The site considered here on the bacterial protein ApaG posed a mixed chemical problem: its strands and loops placed charged side chains, nonpolar patches and exposed backbone close together, and a binder had to accommodate them all. The starting design was a helical minibinder of 77 residues. None of the binders described was made or assayed, so all structures and effects on binding are predictions.

Target sequence: MYSQKTRSIEVTVKPMYLDDQSSPLDDHYVWAYWVRIDNQGSETVQLRSRYWHITDASGRIQEVRGAGVVGEQPVLQPGQSYEYTSGTPLPTPSGIMLGSYEMESEQGERFEIDIPAFSLDSPYQEKSIN

Starting binder sequence: SENLFKILARVKLFISIAIEKNDPKHLISYLERQAKKVRNKKVKKFLEKLLEMAKNAKGDYVEILEEHEKFVKEFLQ

A model of the two together, with the target as the first chain:
């Protein structure tokens, strides 16, 4: 479980390798990731957009930007949290994800909160060689 | 035996991937495989409907999520 706080908003991520949806012989590996966004601040904020930076074990990079998360732009009052689950397929048995969400305050200020960098691990990844 | 609830939960996951990554490829692949394997006629027809929607969508996959939510609500009755 990975966690990072920005401006009293905490982002927590838990990745999970999905063995039943992966095909290592076909270079196809799938993870789910559960995300919680917890507004521990004193202002209401709204999630407006997401950014993901995804690196596979071969060093290939995918960047994703878009409005909202899973079709929603959640509004978080002080003390509220929002949860969702999504996933990432990779052609390699491991990778790394990180990113940010763009939030908006009641006053219309836009600011970014960080998504903690997290590893996508599987039983098929190559162990480190020193 | 087939576990219809698990299949429907995985469909939701792959719809979420299509929305979040703006790429329907993995959703389409999953639907093609499951539509061939599932024996329940009602679920099979539904997966085929979603497959056609996914193939014809042009960057907006939220409608597919709405159809999935509608089907699951009716299926659980």
């Amino acid at each position: 479980m990975y966690s990072q706080k920005t401006r009293s908003i905490e982002v927590t991520v838990k990745p999970m390798y999905l063995d039943d949806q992966s095909s290592p012989l076909d270079d196809h590996y799938v993870w789910a990731y559960w995300v919680r966004i917890d507004n521990q601040g004193s202002e209401t904020v709204q999630l407006r957009s997401r950014y993901w930076h995804i690196t596979d074990a071969s060093g290939r990079i995918q960047e994703v930007r878009g409005a909202g998360v899973v079709g929603e732009q959640p509004v978080l009052q002080p003390g509220q949290s929002y949860e969702y689950t999504s996933g990432t397929p990779l052609p390699t048995p491991s990778g790394i994800m990180l990113g940010s969400y763009e939030m908006e305050s009641e006053q219309g200020e836009r600011f970014e909160i960080d998504i903690p960098a997290f590893s996508l691990d599987s039983p098929y990844q190559e162990k480190s060689i020193n | 035996s087939e576990n219809l609830f698990k299949i429907l939960a995985r469909v939701k996951l792959f719809i979420s991937i299509a929305i979040e990554k703006n790429d329907p490829k993995h959703l389409i692949s999953y639907l093609e495989r499951q539509a061939k394997k599932v024996r329940n006629k009602k679920v099979k027809k539904f997966l085929e409907k979603l497959l056609e929607m996914a193939k014809n969508a042009k960057g907006d996959y939220v409608e597919i999520l709405e159809e999935h939510e509608k089907f699951v609500k009716e299926f659980l009755q």

The binder's first helix supplied most of the initial interface. Each mutant was built from, and compared with, the best design so far, termed the baseline.

The first mutant carried methionine in place of Phe14, glutamate in place of Ile19, isoleucine in place of Glu20 and asparagine in place of Lys21. Its affinity was estimated to be far lower than the baseline's. Glu20 had formed a salt bridge with target Arg50, and Lys21 had hydrogen-bonded to target Tyr33 and the Gly87 backbone. Phe14 and Ile19 had rested on target Gln21 and Val70, respectively. The mutant could not be placed reliably, so loss of the salt bridge remained only one plausible cause.

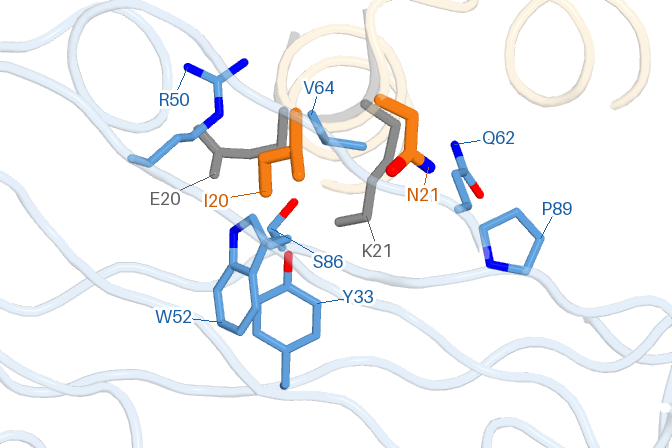
Isoleucine in place of Glu20 and asparagine in place of Lys21 are overlaid on the earlier pose near target Tyr33, Arg50 and Trp52, with old side chains gray, new ones orange and target residues blue. Here and below, any dashes link polar atoms that lie close in one sampled model; only those that persist from model to model count as bonds in the text.

With methionine in place of Lys6, phenylalanine in place of Leu13, lysine in place of Glu20 and methionine in place of Leu65, modeling suggested that the binder lost much of its affinity. In the baseline, Lys6 paired with target Asp20, Leu13 lay against target Ser86 and Leu65 grazed target Val70. No dependable bound arrangement emerged. The swaps removed the binder's half of two salt bridges, and Lys20 might have repelled target Arg50, but no effect was isolated.

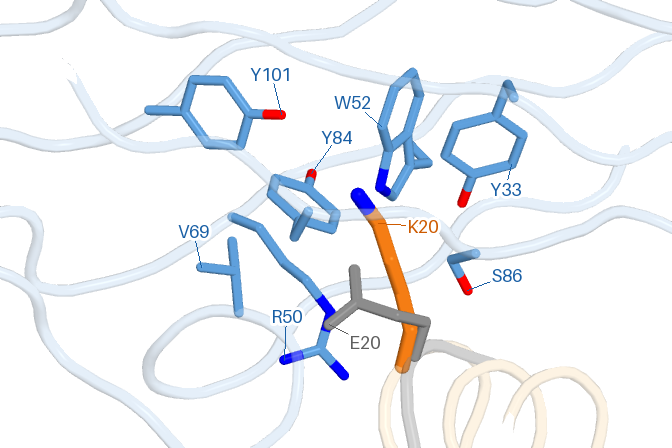
Lysine in place of Glu20 is overlaid on the earlier pose near target Arg50, Trp52 and Ser86.

Given glutamine in place of Tyr30, on the second helix, binding was expected to be diminished. The tyrosine had packed against target Gln21, whereas glutamine hydrogen-bonded to it, and the salt bridge from binder Lys6 to target Asp20 disappeared. A flexible polar contact, competing with water, was probably a poor substitute for a broad ring.

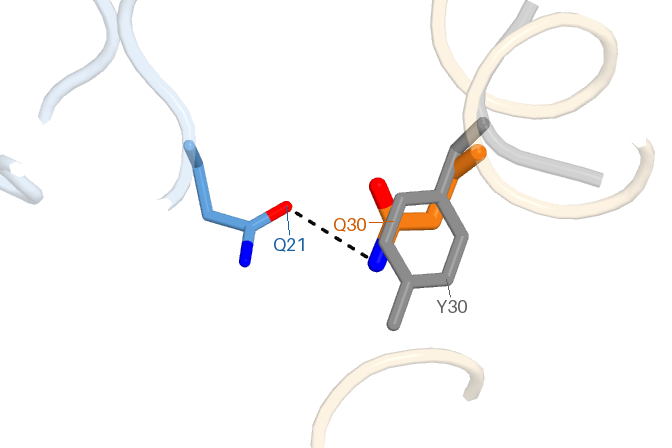
Glutamine in place of Tyr30 is shown beside target Gln21.

Leucine in place of Lys21, at the end of the first helix, was predicted to improve binding greatly. Lysine had lain against target Ile54 while hydrogen-bonding to Tyr33 and the Gly87 backbone. Leucine instead met target Thr88, and binder Glu20 gained a hydrogen bond to target Trp52. The lysine's hydrogen bonds may not have repaid the cost of stripping water from its charge in a partly nonpolar site. This mutant became the baseline.

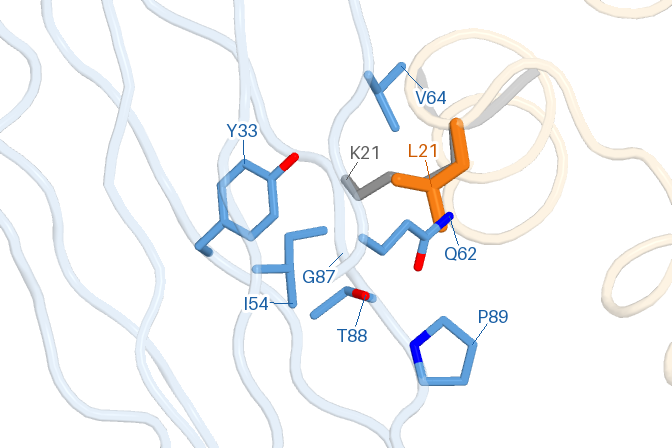
Leucine in place of Lys21 is shown with target Tyr33, Ile54, Gly87 and Thr88.

A mutant with serine in place of Ile17, leucine in place of Tyr30, histidine in place of Val62 and phenylalanine in place of Leu65 was set against the baseline, and its computed binding was far inferior. Ser17 kept contact with target Gly87 and added hydrogen bonds there and at Ser86, but Leu30 only brushed target Gln21. On the fourth helix, His62 still met target Gly71, while Phe65 found no lasting partner. Binder Asn22 lost its hydrogen bonds to target Arg50 and the Arg65 backbone. These losses, with the smaller side chains at 17 and 30, may have outweighed new packing by binder Leu13 and Phe14.

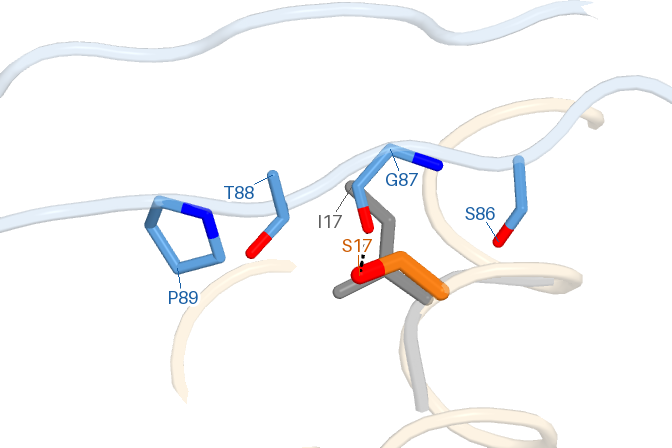
Serine in place of Ile17 is shown along target Ser86, Gly87, Thr88 and Pro89.

The affinity of a mutant with methionine in place of Ile17 was estimated to be close to the baseline's. Isoleucine had rested on target Gly87; methionine extended across Thr88 and Pro89 as well and made a backbone hydrogen bond to Ser86. The cost of ordering a more flexible side chain may have offset the wider contact. The swap was not retained.

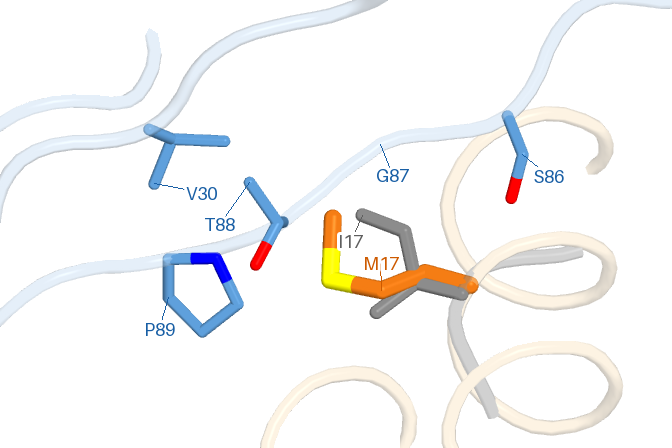
Methionine in place of Ile17 is shown with target Val30 and Ser86 through Pro89.

With leucine in place of Lys12, tyrosine in place of Phe14, glutamine in place of Ser16 and lysine in place of Leu21, modeling suggested a large loss of affinity. Lys12 had made no persistent contact, whereas Ser16 had sat against target Ser86, with a backbone hydrogen bond, where a longer side chain might not fit. The mutant's placement was uncertain. Restoring Lys21 reversed a favorable swap and probably contributed, although the other changes could not be excluded.

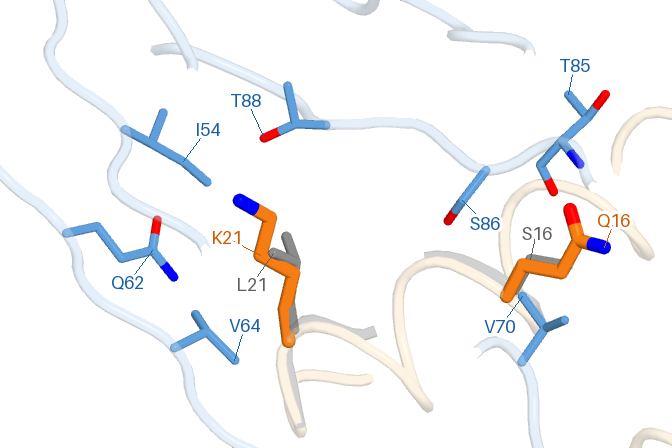
Glutamine in place of Ser16 and lysine in place of Leu21 are overlaid on the earlier pose near target Ile54, Ser86 and Thr88.

Given arginine in place of Lys70, on the binder's fourth helix, binding was expected to be essentially unaltered. Neither residue engaged the target consistently, and the charge was conserved. The baseline kept its lysine.

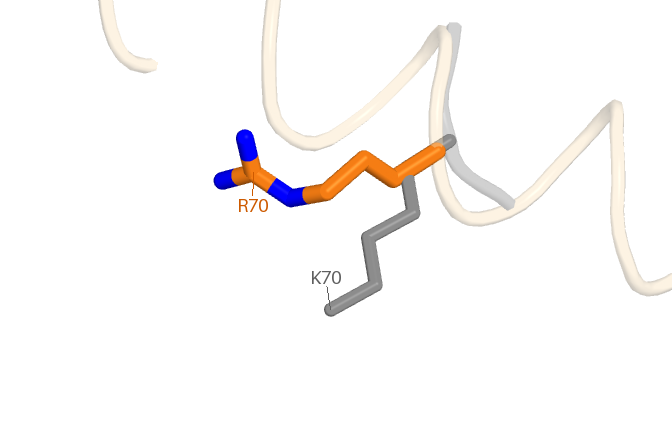
Arginine in place of Lys70 is shown with no target residue near enough to draw.

Asparagine in place of Leu13 was predicted to weaken binding sharply. From the middle of the first helix, leucine had covered target Ala32 and Ser86, while asparagine made only glancing contact with Leu18 and Gln21. Binder Lys6 lost its salt bridge, and binder Arg10 shifted its packing from target Leu18 to Asp20. Although binder Ile17 gained contact with target Pro89, the helix appeared to need nonpolar bulk at position 13 to seat well.

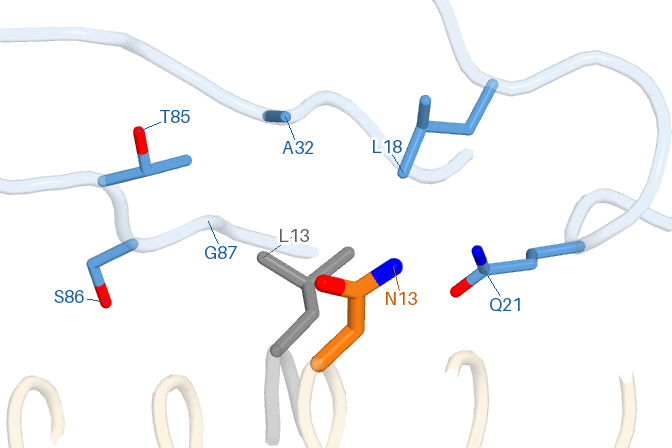
Asparagine in place of Leu13 is shown with target Leu18, Gln21, Ala32 and Ser86.

A mutant combining aspartate in place of Glu20, arginine in place of Leu21, valine in place of Tyr30 and glutamine in place of Arg33 was compared with the baseline, and its modeled binding was much inferior. Asp20 preserved the salt bridge to target Arg50 but, being shorter, lacked glutamate's contacts with Trp52, Val69 and Val70. Arg21 returned a positive charge to target Tyr33 and Ile54. Positions 30 and 33 disengaged from target Gln21, and binder Arg10 lost its salt bridge. Any of these changes could have contributed.

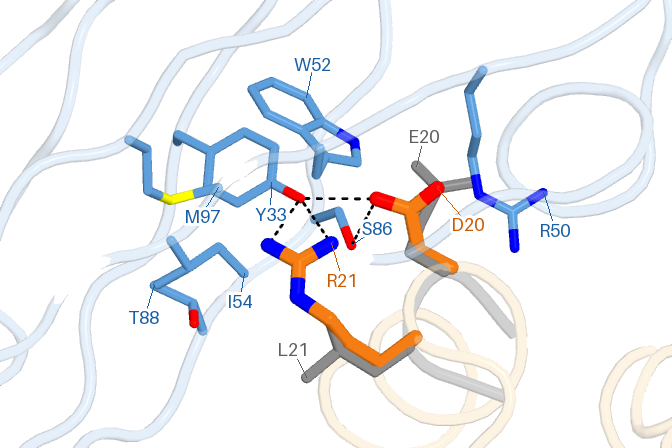
Aspartate in place of Glu20 and arginine in place of Leu21 are shown with target Tyr33, Arg50, Trp52 and Ile54.

With isoleucine in place of Leu21, affinity was estimated to be lower than the baseline's. The side chain moved from target Thr88 to Pro89. Neighboring Glu20 gained a hydrogen bond to target Ser86 but lost its hold on Val69 and Val70. Hydrophobicity alone therefore seemed insufficient, perhaps because isoleucine's branch next to the backbone altered how the helix end sat.

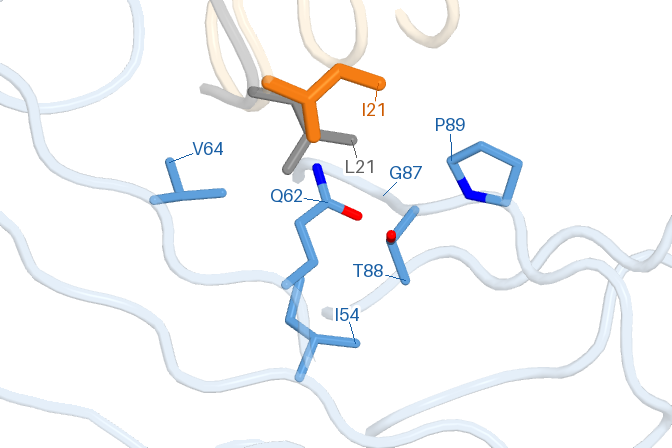
Isoleucine in place of Leu21 is shown with target Ile54, Thr88 and Pro89.

With tryptophan in place of Asn22, in the loop after the first helix, modeling suggested that the binder retained about the same affinity. The hydrogen bond to the target's Arg65 backbone persisted, and the one to Arg50 was lost. That bond was apparently dispensable or compensated for. The swap was not carried forward.

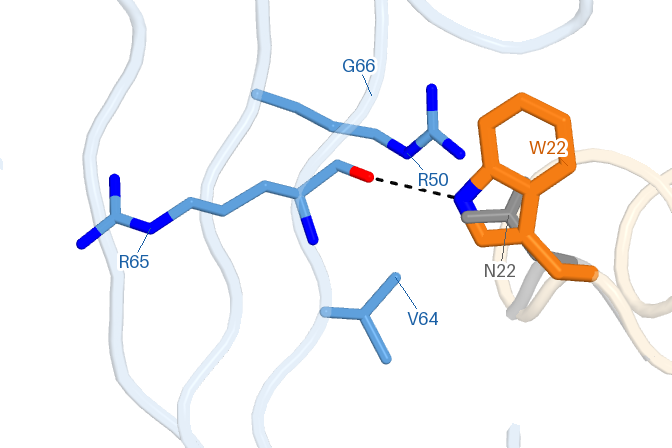
Tryptophan in place of Asn22 is shown with target Arg50, Val64, Arg65 and Gly66.

Given glutamate in place of Arg10, methionine in place of Ile19, aspartate in place of Glu20 and isoleucine in place of Leu21, diminished binding was expected. Arg10 had formed a salt bridge with target Asp20, where glutamate now brought two negative charges together. Met19 preserved isoleucine's contacts, but the binder's new aspartate again missed target Trp52, Val69 and Val70, and Ile21 only skimmed Gln62 and Val64. Binder Asn22 and Val62 also lost contacts. Repulsion and shortened reach were both plausible causes.

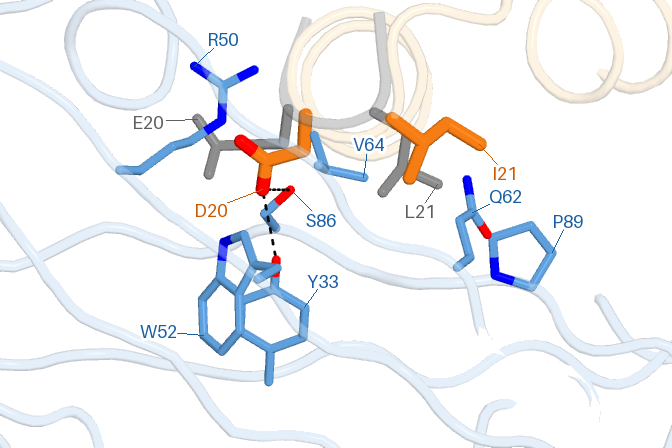
Aspartate in place of Glu20 and isoleucine in place of Leu21 are shown with target Tyr33, Arg50, Gln62, Val64 and Ser86.

Arginine in place of Ile19 was predicted to weaken binding greatly. It kept the backbone hydrogen bond to target Arg50 and the packing against Val70, and added a hydrogen bond to the Val70 backbone. However, binder Glu20 no longer packed against target Val69 and Val70, and Leu21 left target Thr88. The long, charged side chain seemed to unsettle its neighbors, possibly aided by repulsion from Arg50.

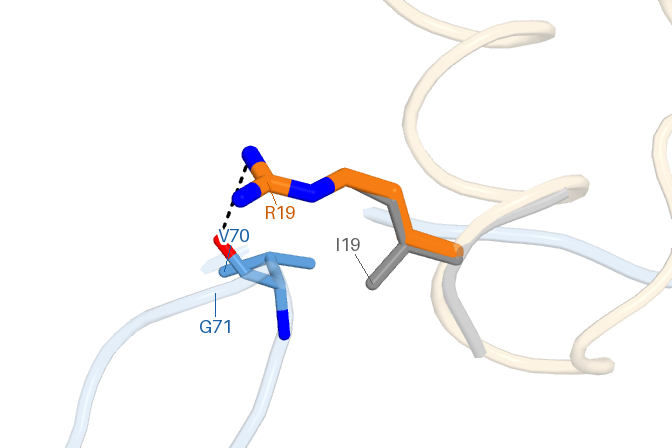
Arginine in place of Ile19 is shown with target Val70 and Gly71.

A mutant with phenylalanine in place of Leu8, methionine in place of Ile17, glycine in place of Ser29 and phenylalanine in place of Tyr30 was set against the baseline, and its computed binding was superior. Met17 again spanned target Gly87 to Pro89 and made a backbone hydrogen bond to Ser86, while binder Leu21 gave up its contact with Thr88. Phe30 kept a ring against target Gln21, and positions 8 and 29 had no stable target contact before or after. Because methionine alone had made little difference, the contacts did not explain the gain. All four swaps entered the baseline.

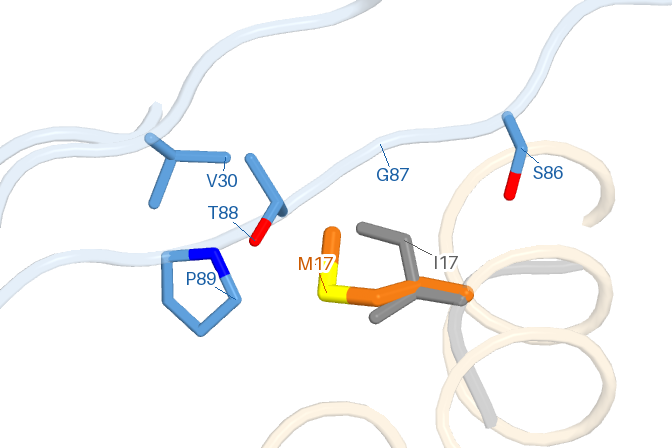
Methionine in place of Ile17 is shown against target Ser86, Gly87, Thr88 and Pro89.

For a mutant with alanine in place of Lys6, histidine in place of Phe14, isoleucine in place of Phe30 and arginine in place of Leu65, affinity was estimated to be far below the baseline's. Both phenylalanines had pressed against target Gln21; His14 scarcely reached it, and Ile30 disengaged. The salt bridges from binder positions 6 and 10 to target Asp20 vanished, and binder Leu13 and Met17 lost contacts. New hydrogen bonds from binder Arg65 and Arg10 to the target backbone evidently did not compensate.

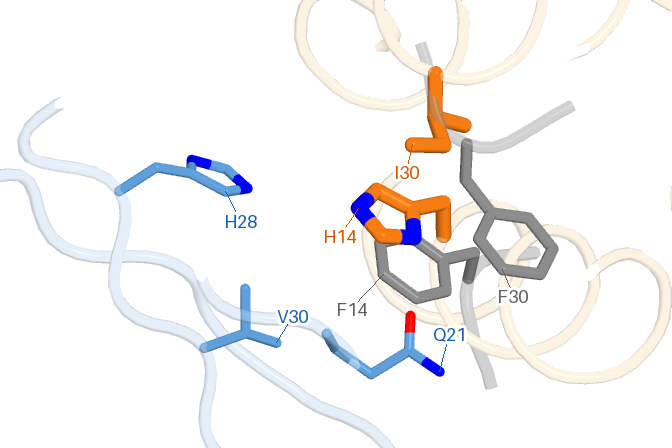
Histidine in place of Phe14 and isoleucine in place of Phe30 are shown with target Gln21, His28 and Val30.

The best design overall differed from the start by Phe8, Met17, Leu21, Gly29 and Phe30. It was predicted to bind far better than the starting design, through a confidently modeled interface.

Final binder sequence: SENLFKIFARVKLFISMAIELNDPKHLIGFLERQAKKVRNKKVKKFLEKLLEMAKNAKGDYVEILEEHEKFVKEFLQ

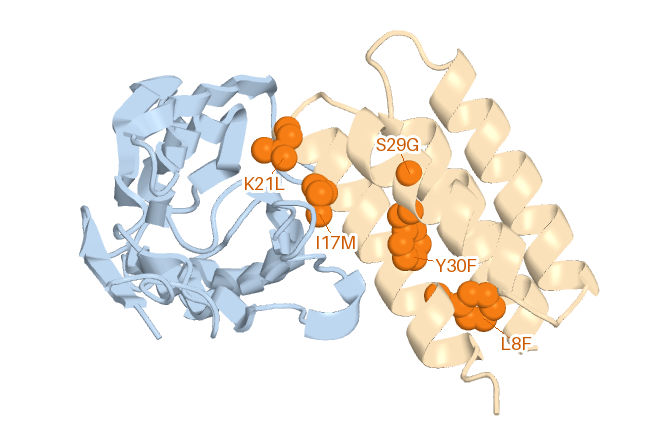
The whole final complex is shown with the target pale blue, the binder pale orange and the side chains that differ from the start as orange spheres.

Taken together, the predictions favored an interface carried by the binder's first helix and supported by its second. Single swaps gave the clearest preferences: nonpolar leucine at 13 against target Ala32 and Ser86, isoleucine over arginine at 19 beside target Val70, leucine over lysine or isoleucine at 21, and an aromatic ring at 30 against target Gln21. Contacts and combined swaps pointed, less directly, to positive charges at 6 and 10 facing target Asp20, phenylalanine at 14, a small residue at 16, and a glutamate at 20 long enough to bridge target Arg50, Trp52 and Val70. Position 17 accepted isoleucine or methionine over target Gly87. The predictions disfavored positive charge at 19 through 21, negative charge at 10, and giving up nonpolar or aromatic packing in exchange for extra hydrogen bonds.